Researcher: The surface this minibinder covers spans helices and exposed strands of a bacterial NIPSNAP domain-containing protein, mixing nonpolar and charged side chains.

The target sequence: MIYELREYTAVPGRMAAMVKRFNEESLRLFKKHGMEVVFLSLTTFGRDTVNELVYVLKFDSEQDLATKWQAFYADPEWHTVRDESEVDGPLVVSVGRRVLSPDAFNIS

The starting binder: HRVVQGIFQVEDYVFIEAGDDHAVLDLEEFRELAAEAGLSDDDVDAVFAAKGDNDDPRARRVAQRVFDVYESR

The predicted pose of the binder on its target:
């Protein structure tokens, strides 16, 4: 079992549109592809955190992560959602990512 | 269209990152698209030798050309 931490930096002025896309489309698409969202929040305070959205996905393994993202990015429905949400320009400046393992800890 | 921002390998898959979108390719698919893009075996080897160093200009150029082919399909 592993986690993927994702840190999205929104284009200035586009955070509301990014939040809308998550609520109306992205969460549904994650569910469609069996991708469990453990955590989804806006960053309110921290170093270098202006216009930041953070979420965590849970996967059974790195293989599971890779195959599910492959299916997600190949999905024509995602292509439509992405393109429609960006008719006025991109929403996302950058995506930070970390793949995390809890295996060293007794947290279950 | 989209500018590649990063490459990394997870298991037998290569992730090519371009903004909010990605190409996720197994190693065979990556080599096939590289060949279609006219890249040499040395170009492909440079990507794997970079070991996910996104500052490697050759690896970034190779990844961009592979991604452009991937997007054109």
């Amino acid at each position: 079992m592993i986690y993927e931490l994702r840190e999205y930096t929104a284009v200035p002025g586009r955070m509301a549109a990014m939040v809308k896309r998550f609520n109306e489309e992205s969460l549904r698409l994650f569910k469609k592809h069996g991708m469990e969202v453990v955590f989804l929040s806006l960053t309110t305070f921290g170093r270098d955190t202006v216009n930041e959205l953070v979420y965590v996905l849970k996967f059974d393994s790195e293989q599971d992560l890779a195959t599910k993202w492959q299916a997600f990015y190949a999905d024509p429905e995602w292509h439509t959602v992405r393109d429609e949400s960006e008719v006025d320009g991109p929403l996302v400046v950058s995506v930070g990512r970390r793949v995390l393992s809890p295996d060293a800890f007794n947290i279950s | 269209h989209r500018v590649v921002q990063g490459i990394f390998q997870v298991e037998d898959y290569v992730f090519i990152e371009a903004g909010d979108d990605h190409a996720v390719l197994d190693l065979e698919e990556f080599r096939e698209l590289a060949a279609e893009a006219g890249l040499s075996d040395d170009d492909v080897d440079a990507v794997f030798a970079a070991k996910g160093d996104n500052d490697d200009p050759r690896a970034r150029r190779v990844a961009q050309r592979v991604f452009d082919v991937y997007e054109s399909r």

Modeller: Every structure and outcome here is computed, with no experimental confirmation. Each design is made from, and compared with, the best so far, called the incumbent.

Researcher: Binder D20 hydrogen-bonds to target Y8, forms a salt bridge with R21 and lies against W78 and V92, near E86. Binder L25 grazes target Q70. Does D20M+L25R make the binder stick better?

Modeller: No, predicted binding is worse, and the pose is uncertain. Losing the aspartate's polar contacts may matter, but either substitution could be responsible.

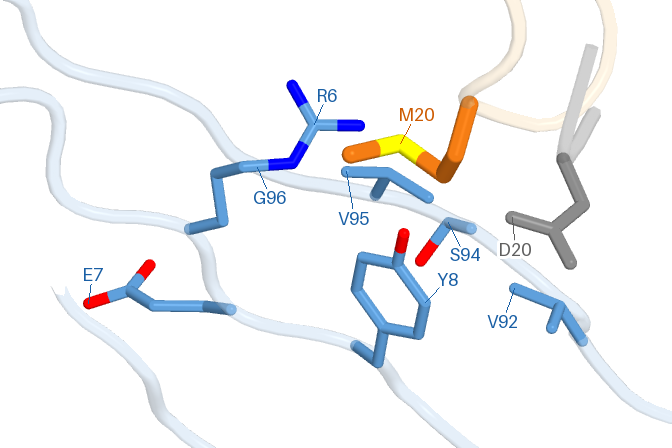
D20M laid onto the earlier pose, with the old side chain gray, the new one orange and target residues, including Y8 and V92, blue. Only one of the repeated predictions is pictured each time, with dashes for its possible hydrogen bonds; only those that persist from model to model count as bonds in the text.

Researcher: Binder H22 touches and hydrogen-bonds to target Y73, while binder V24 rests on target W69, Q70 and Y73. Does H22F+V24I weaken or strengthen the association?

Modeller: It weakens it in the prediction, with no reliable placement. Phenylalanine cannot make histidine's hydrogen bond, and isoleucine might crowd the target helix.

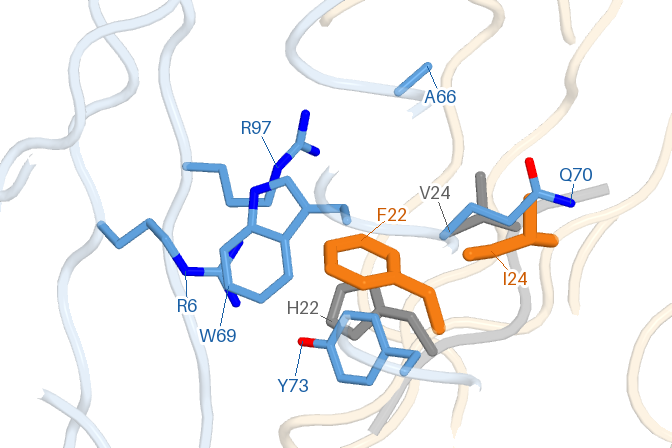
H22F+V24I with target W69, Q70 and Y73.

Researcher: F15, in the binder's second strand, nestles among target L65, A66, W69 and R97. Does F15W improve on the incumbent?

Modeller: No, modelled binding declines. The new contacts are uncertain, but the larger ring may not fit that space.

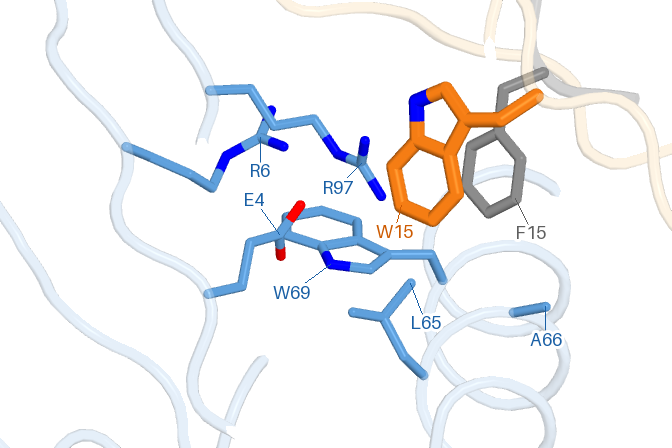
F15W with target L65, A66, W69 and R97.

Researcher: Binder R2 pairs with target E86, near the like-charged R82, and binder E29 brushes target Q70. How does R2K+E29Q compare in affinity?

Modeller: It closely matches the incumbent in predicted affinity and is not kept. Lysine retains both charged neighbors, suggesting that either positive side chain serves. Glutamine hydrogen-bonds to target Q70 without evident net benefit.

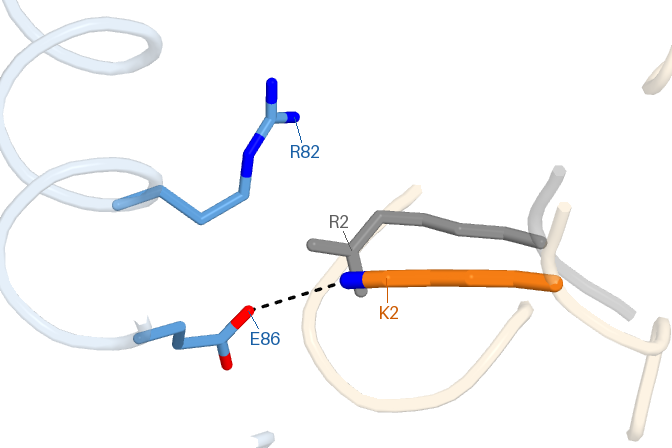
R2K with target R82 and E86.

Researcher: A63, in the binder's third helix, has no consistent target contact. Would A63L hurt the grip?

Modeller: Yes, it is expected to weaken binding, and the pose is unresolved. Interface contacts don't explain this; the added bulk might disturb the binder's own packing.

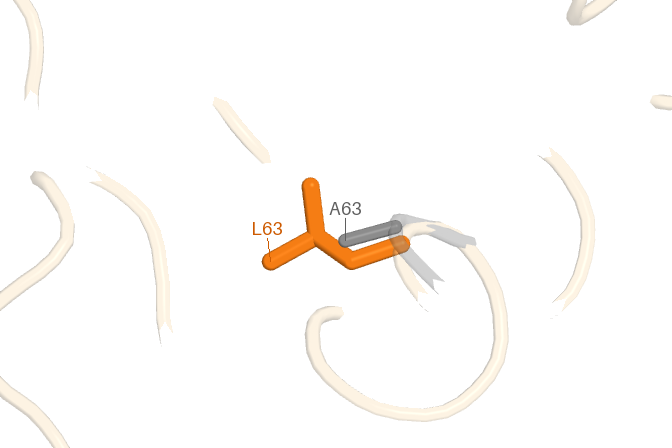
A63L, with no target residue close enough to draw.

Researcher: Binder Y13 hydrogen-bonds to target Q63 and leans on A66 and T67. Does Y13M make it stick better?

Modeller: No, computed binding is worse, with no dependable pose. Methionine lacks both the hydroxyl and the flat ring, either of which may help against this helix.

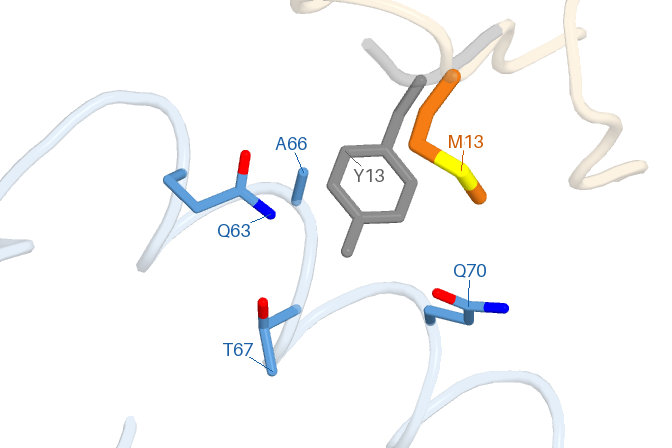
Y13M with target Q63, A66 and T67.

Researcher: In the binder's first strand, Q5 hydrogen-bonds to the backbone of target V93, and F8 touches target R97. Does Q5M+F8I weaken or strengthen the association?

Modeller: It weakens the predicted association and leaves the placement unclear. Methionine cannot replace the amide's hydrogen bond, a plausible cause, although F8I may contribute.

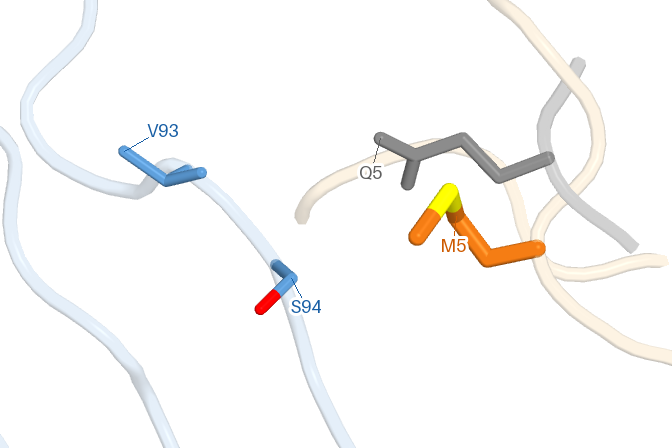
Q5M with target V93 and S94.

Researcher: Binder H22, in the third strand, has its packing and hydrogen bond with target Y73. Does H22E improve on the incumbent?

Modeller: Yes, predicted binding improves greatly, and this becomes the incumbent. The glutamate stays against target Y73 and forms a salt bridge with R97. Complementing that positive charge apparently outweighs the lost hydrogen bond.

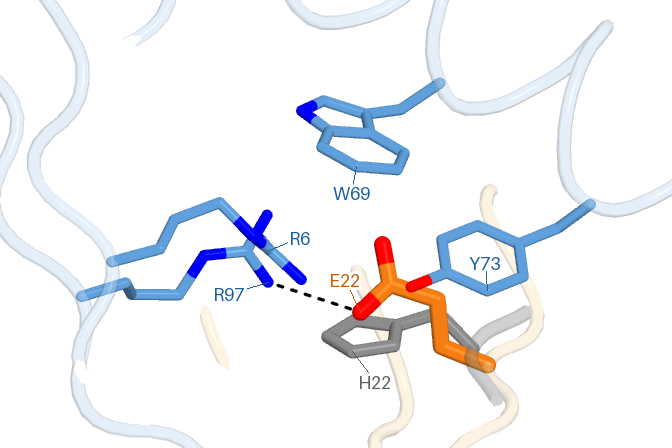
H22E with target R6, Y73 and R97.

Researcher: Binder F8 now touches target R97 and V99, while binder E22 holds that salt bridge. How does F8Y+E22L compare?

Modeller: It falls far short in predicted affinity, without a trustworthy pose. Leucine cannot pair with arginine, which is the likely problem, though the tyrosine's effect is not isolated.

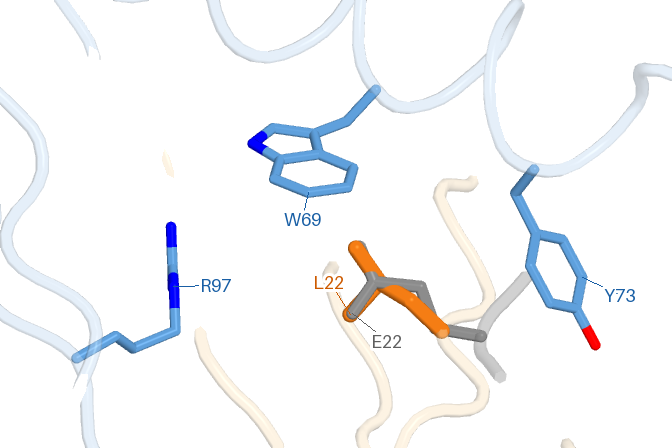
E22L with target W69, Y73 and R97.

Researcher: Binder F8 has those same contacts, and binder loop residue G19 skims target V95. Would F8T+G19A hurt the grip?

Modeller: No, it is predicted to improve it, and both substitutions are carried forward. The threonine touches target R97, and the alanine grazes target V92, V93 and V95. Binder F15 regains contact with target R97, and binder E22 adds a salt bridge to target R6. A smaller residue at position 8 may let its neighbors settle, or alanine may steady the loop.

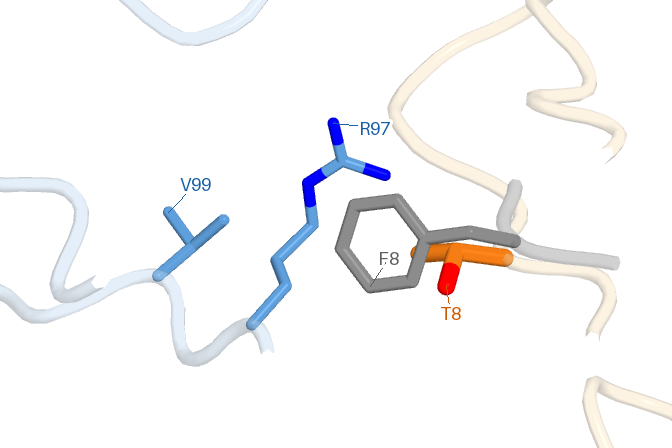
F8T with target R97 and V99.

Researcher: E17, in the binder's second strand, also forms a salt bridge with target R97. Does E17H make it stick better?

Modeller: No, predicted binding is far worse. Histidine merely rests on target R97, binder T8 loses its contact there, and binder E22 loses its bridge to target R6. The charge seems to organize several neighboring contacts.

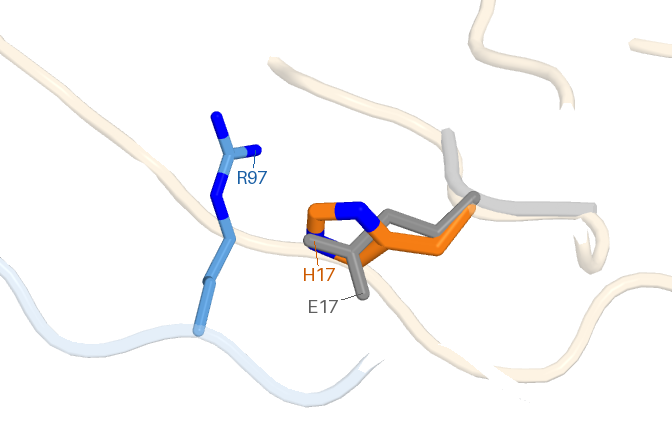
E17H with target R97.

Researcher: Does E17Q, replacing the same salt-bridging glutamate, weaken or strengthen the association?

Modeller: It weakens the modelled association. Glutamine touches target V95 and hydrogen-bonds to its backbone, while binder Y13 loses target T67 and binder E22 loses target R6. Since glutamine is similar in size to glutamate, the missing charge is the likely cause.

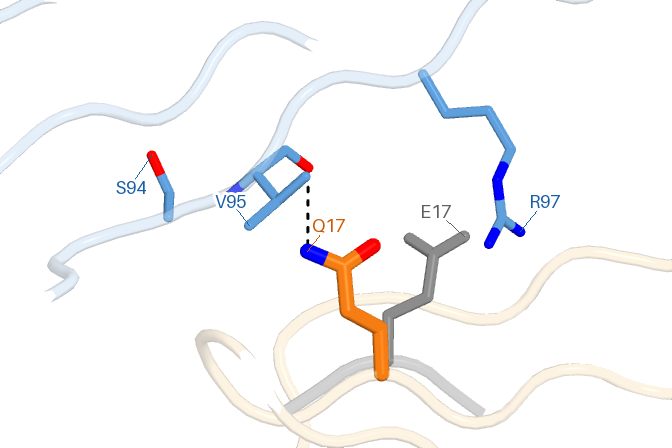
E17Q with target S94, V95 and R97.

Researcher: Binder V24 sits against target W69 and Q70, with a backbone hydrogen bond to the latter. Does V24H improve on the incumbent?

Modeller: No, predicted binding declines sharply, and no clear pose emerges. A larger, polar ring probably suits this spot poorly compared with compact, nonpolar valine.

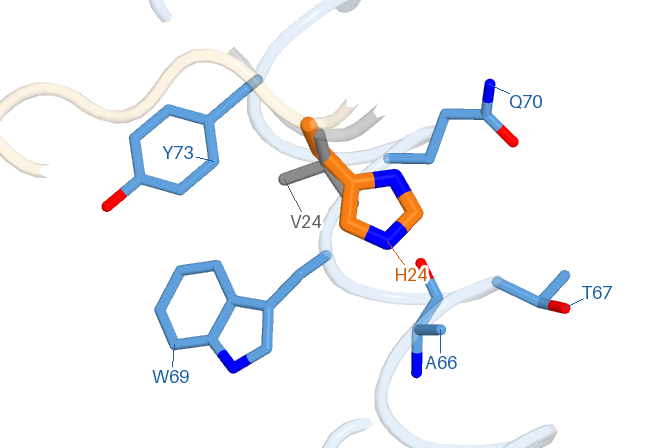
V24H with target W69, Q70 and Y73.

Researcher: Binder Y13 contacts target Q63, A66 and T67, and binder E22 bridges target R6 and R97 beside Y73. How does Y13L+E22M compare?

Modeller: Its computed affinity falls far short, and its placement is doubtful. Both replacements remove groups that make polar contacts, so both may contribute.

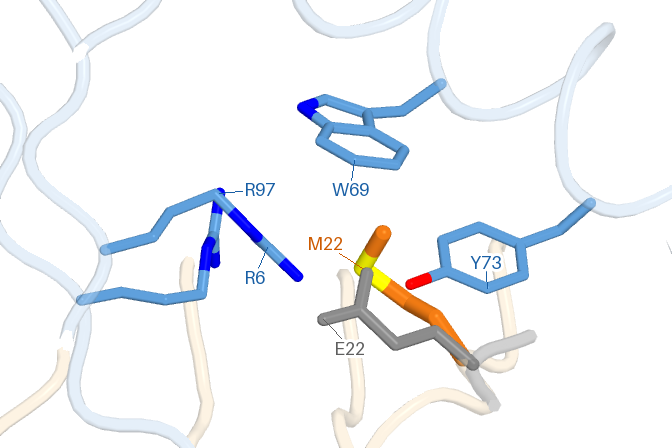
E22M with target R6, Y73 and R97.

Researcher: Binder T8 rests on target R97, and binder Y13 still meets target Q63, A66 and T67. Would T8S+Y13T hurt the grip?

Modeller: Yes, it is expected to weaken it greatly. Serine hardly reaches target R97, the new threonine keeps only target A66, and binder V24 loses its backbone hydrogen bond to target Q70. The shorter side chains probably leave the interface loosely filled.

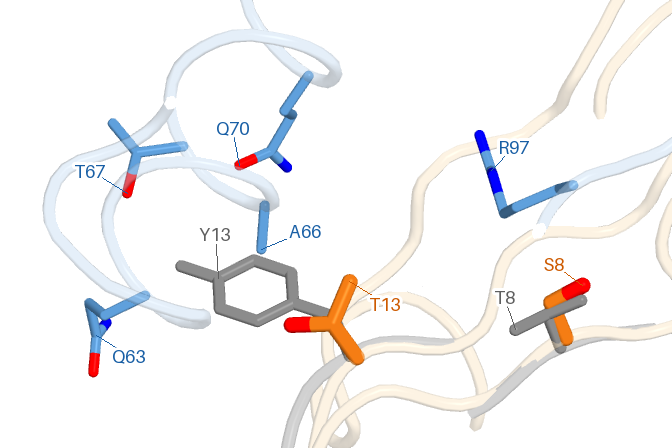
T8S+Y13T with target Q63, A66, T67 and R97.

Researcher: Binder Q5 hydrogen-bonds to target V93 and touches S94, while binder E22 pairs with target R6 and R97. Does Q5P+E22H make it stick better?

Modeller: No, modelled binding is much worse, with the pose undetermined. This reverses the favorable H22E, and proline may also distort the first strand.

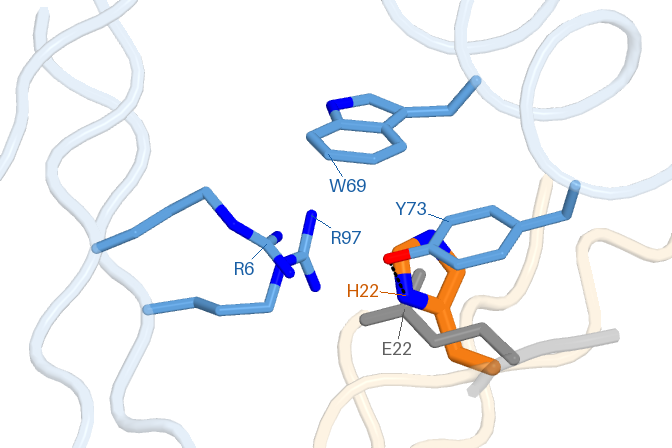
E22H with target R6, Y73 and R97.

Researcher: Binder loop residue E11 lies against target E62, which shares its charge. F30, in the binder's first helix, makes no lasting target contact. Does E11G+F30A weaken or strengthen the association?

Modeller: It strengthens it in the prediction and becomes the incumbent. Glycine makes a backbone hydrogen bond to target E62, while the alanine has no steady contact. Binder D20 gains packing against target R82 and binder V24 against target A66, though binder Y13 loses target T67. Relief of charge repulsion is plausible, but F30A's share is unknown.

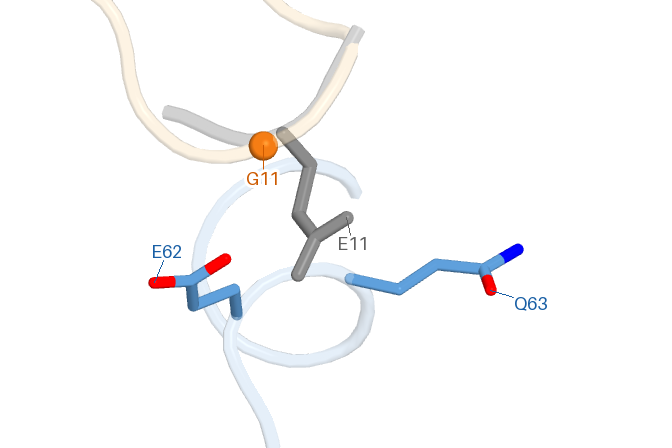
E11G with target E62 and Q63.

Researcher: Binder D21 forms a salt bridge with target R82, and binder E22 now contacts target Y73 and R97. Does D21A+E22H improve on the incumbent?

Modeller: No, predicted binding drops steeply. Alanine only brushes target R82, and histidine touches and hydrogen-bonds to target Y73. Packing shifts elsewhere, with some gains, but apparently cannot offset the lost salt bridges.

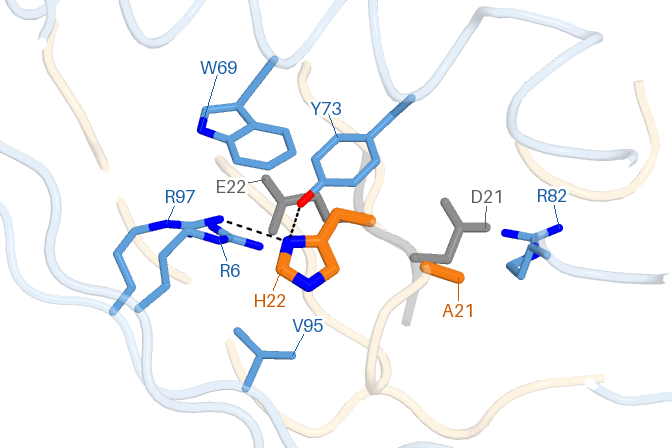
D21A+E22H with target Y73, R82 and R97.

Researcher: Binder E22 has those same partners, and binder loop residue K51 has no regular target contact. How does E22P+K51G compare?

Modeller: It falls far short in predicted affinity. Proline touches target Y73 without bridging to R97, and glycine makes no steady contact. Binder R2 also loses its bridge to target E86, although binder D21 gains a hydrogen bond to target W78. Lost charge pairing and a strained strand are likely reasons, with K51G's role unresolved.

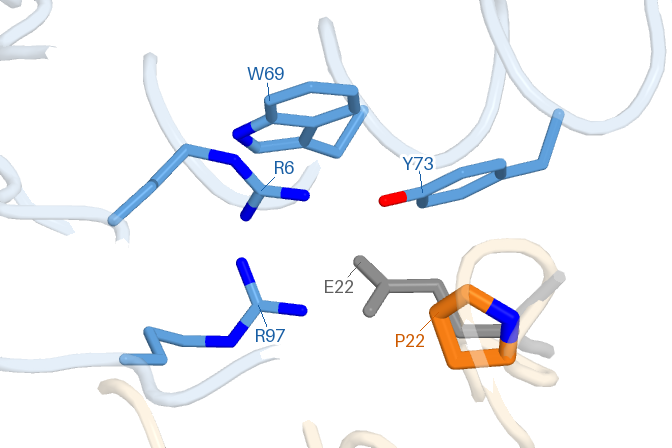
E22P with target Y73 and R97.

Researcher: Which design ranks best overall?

Modeller: The one carrying F8T+E11G+G19A+H22E+F30A, which has a confidently modelled interface and is predicted to bind far better than the start.

Its sequence: HRVVQGITQVGDYVFIEAADDEAVLDLEEARELAAEAGLSDDDVDAVFAAKGDNDDPRARRVAQRVFDVYESR

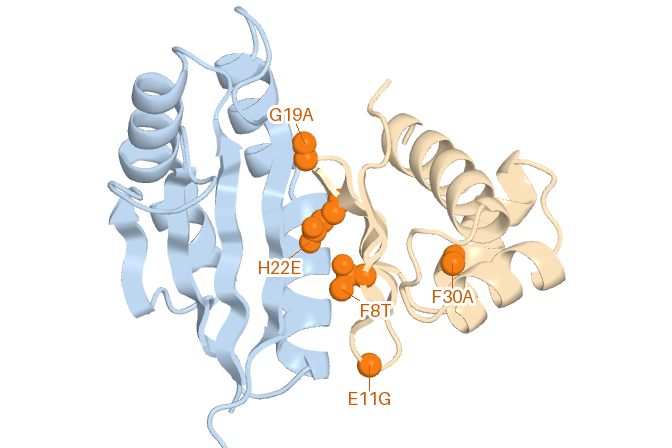
The final complex, with the target pale blue, the binder pale orange and side chains that differ from the start as orange spheres.

Researcher: What does this target want from a binder?

Modeller: The predictions favor acidic side chains facing its arginines. The clearest cases are binder E17 and E22, which both pair with target R97. Binder D20 and D21 pair with target R21 and R82 respectively, though their support comes only from combined substitutions.

Against the target helix, they favor phenylalanine at binder position 15, tyrosine at 13 and compact valine at 24. Glutamine at 5 supplies a hydrogen bond to the target backbone, and either arginine or lysine at 2 pairs with target E86. Threonine at binder position 8 with alanine at 19, and glycine at 11 with alanine at 30, are favored as pairs.

They disfavor removing the negative charge at binder positions 17 or 22, replacing the ring at 13, and adding bulk at 15, 24 or even 63, away from the interface. An acid facing target E62 is probably also best avoided.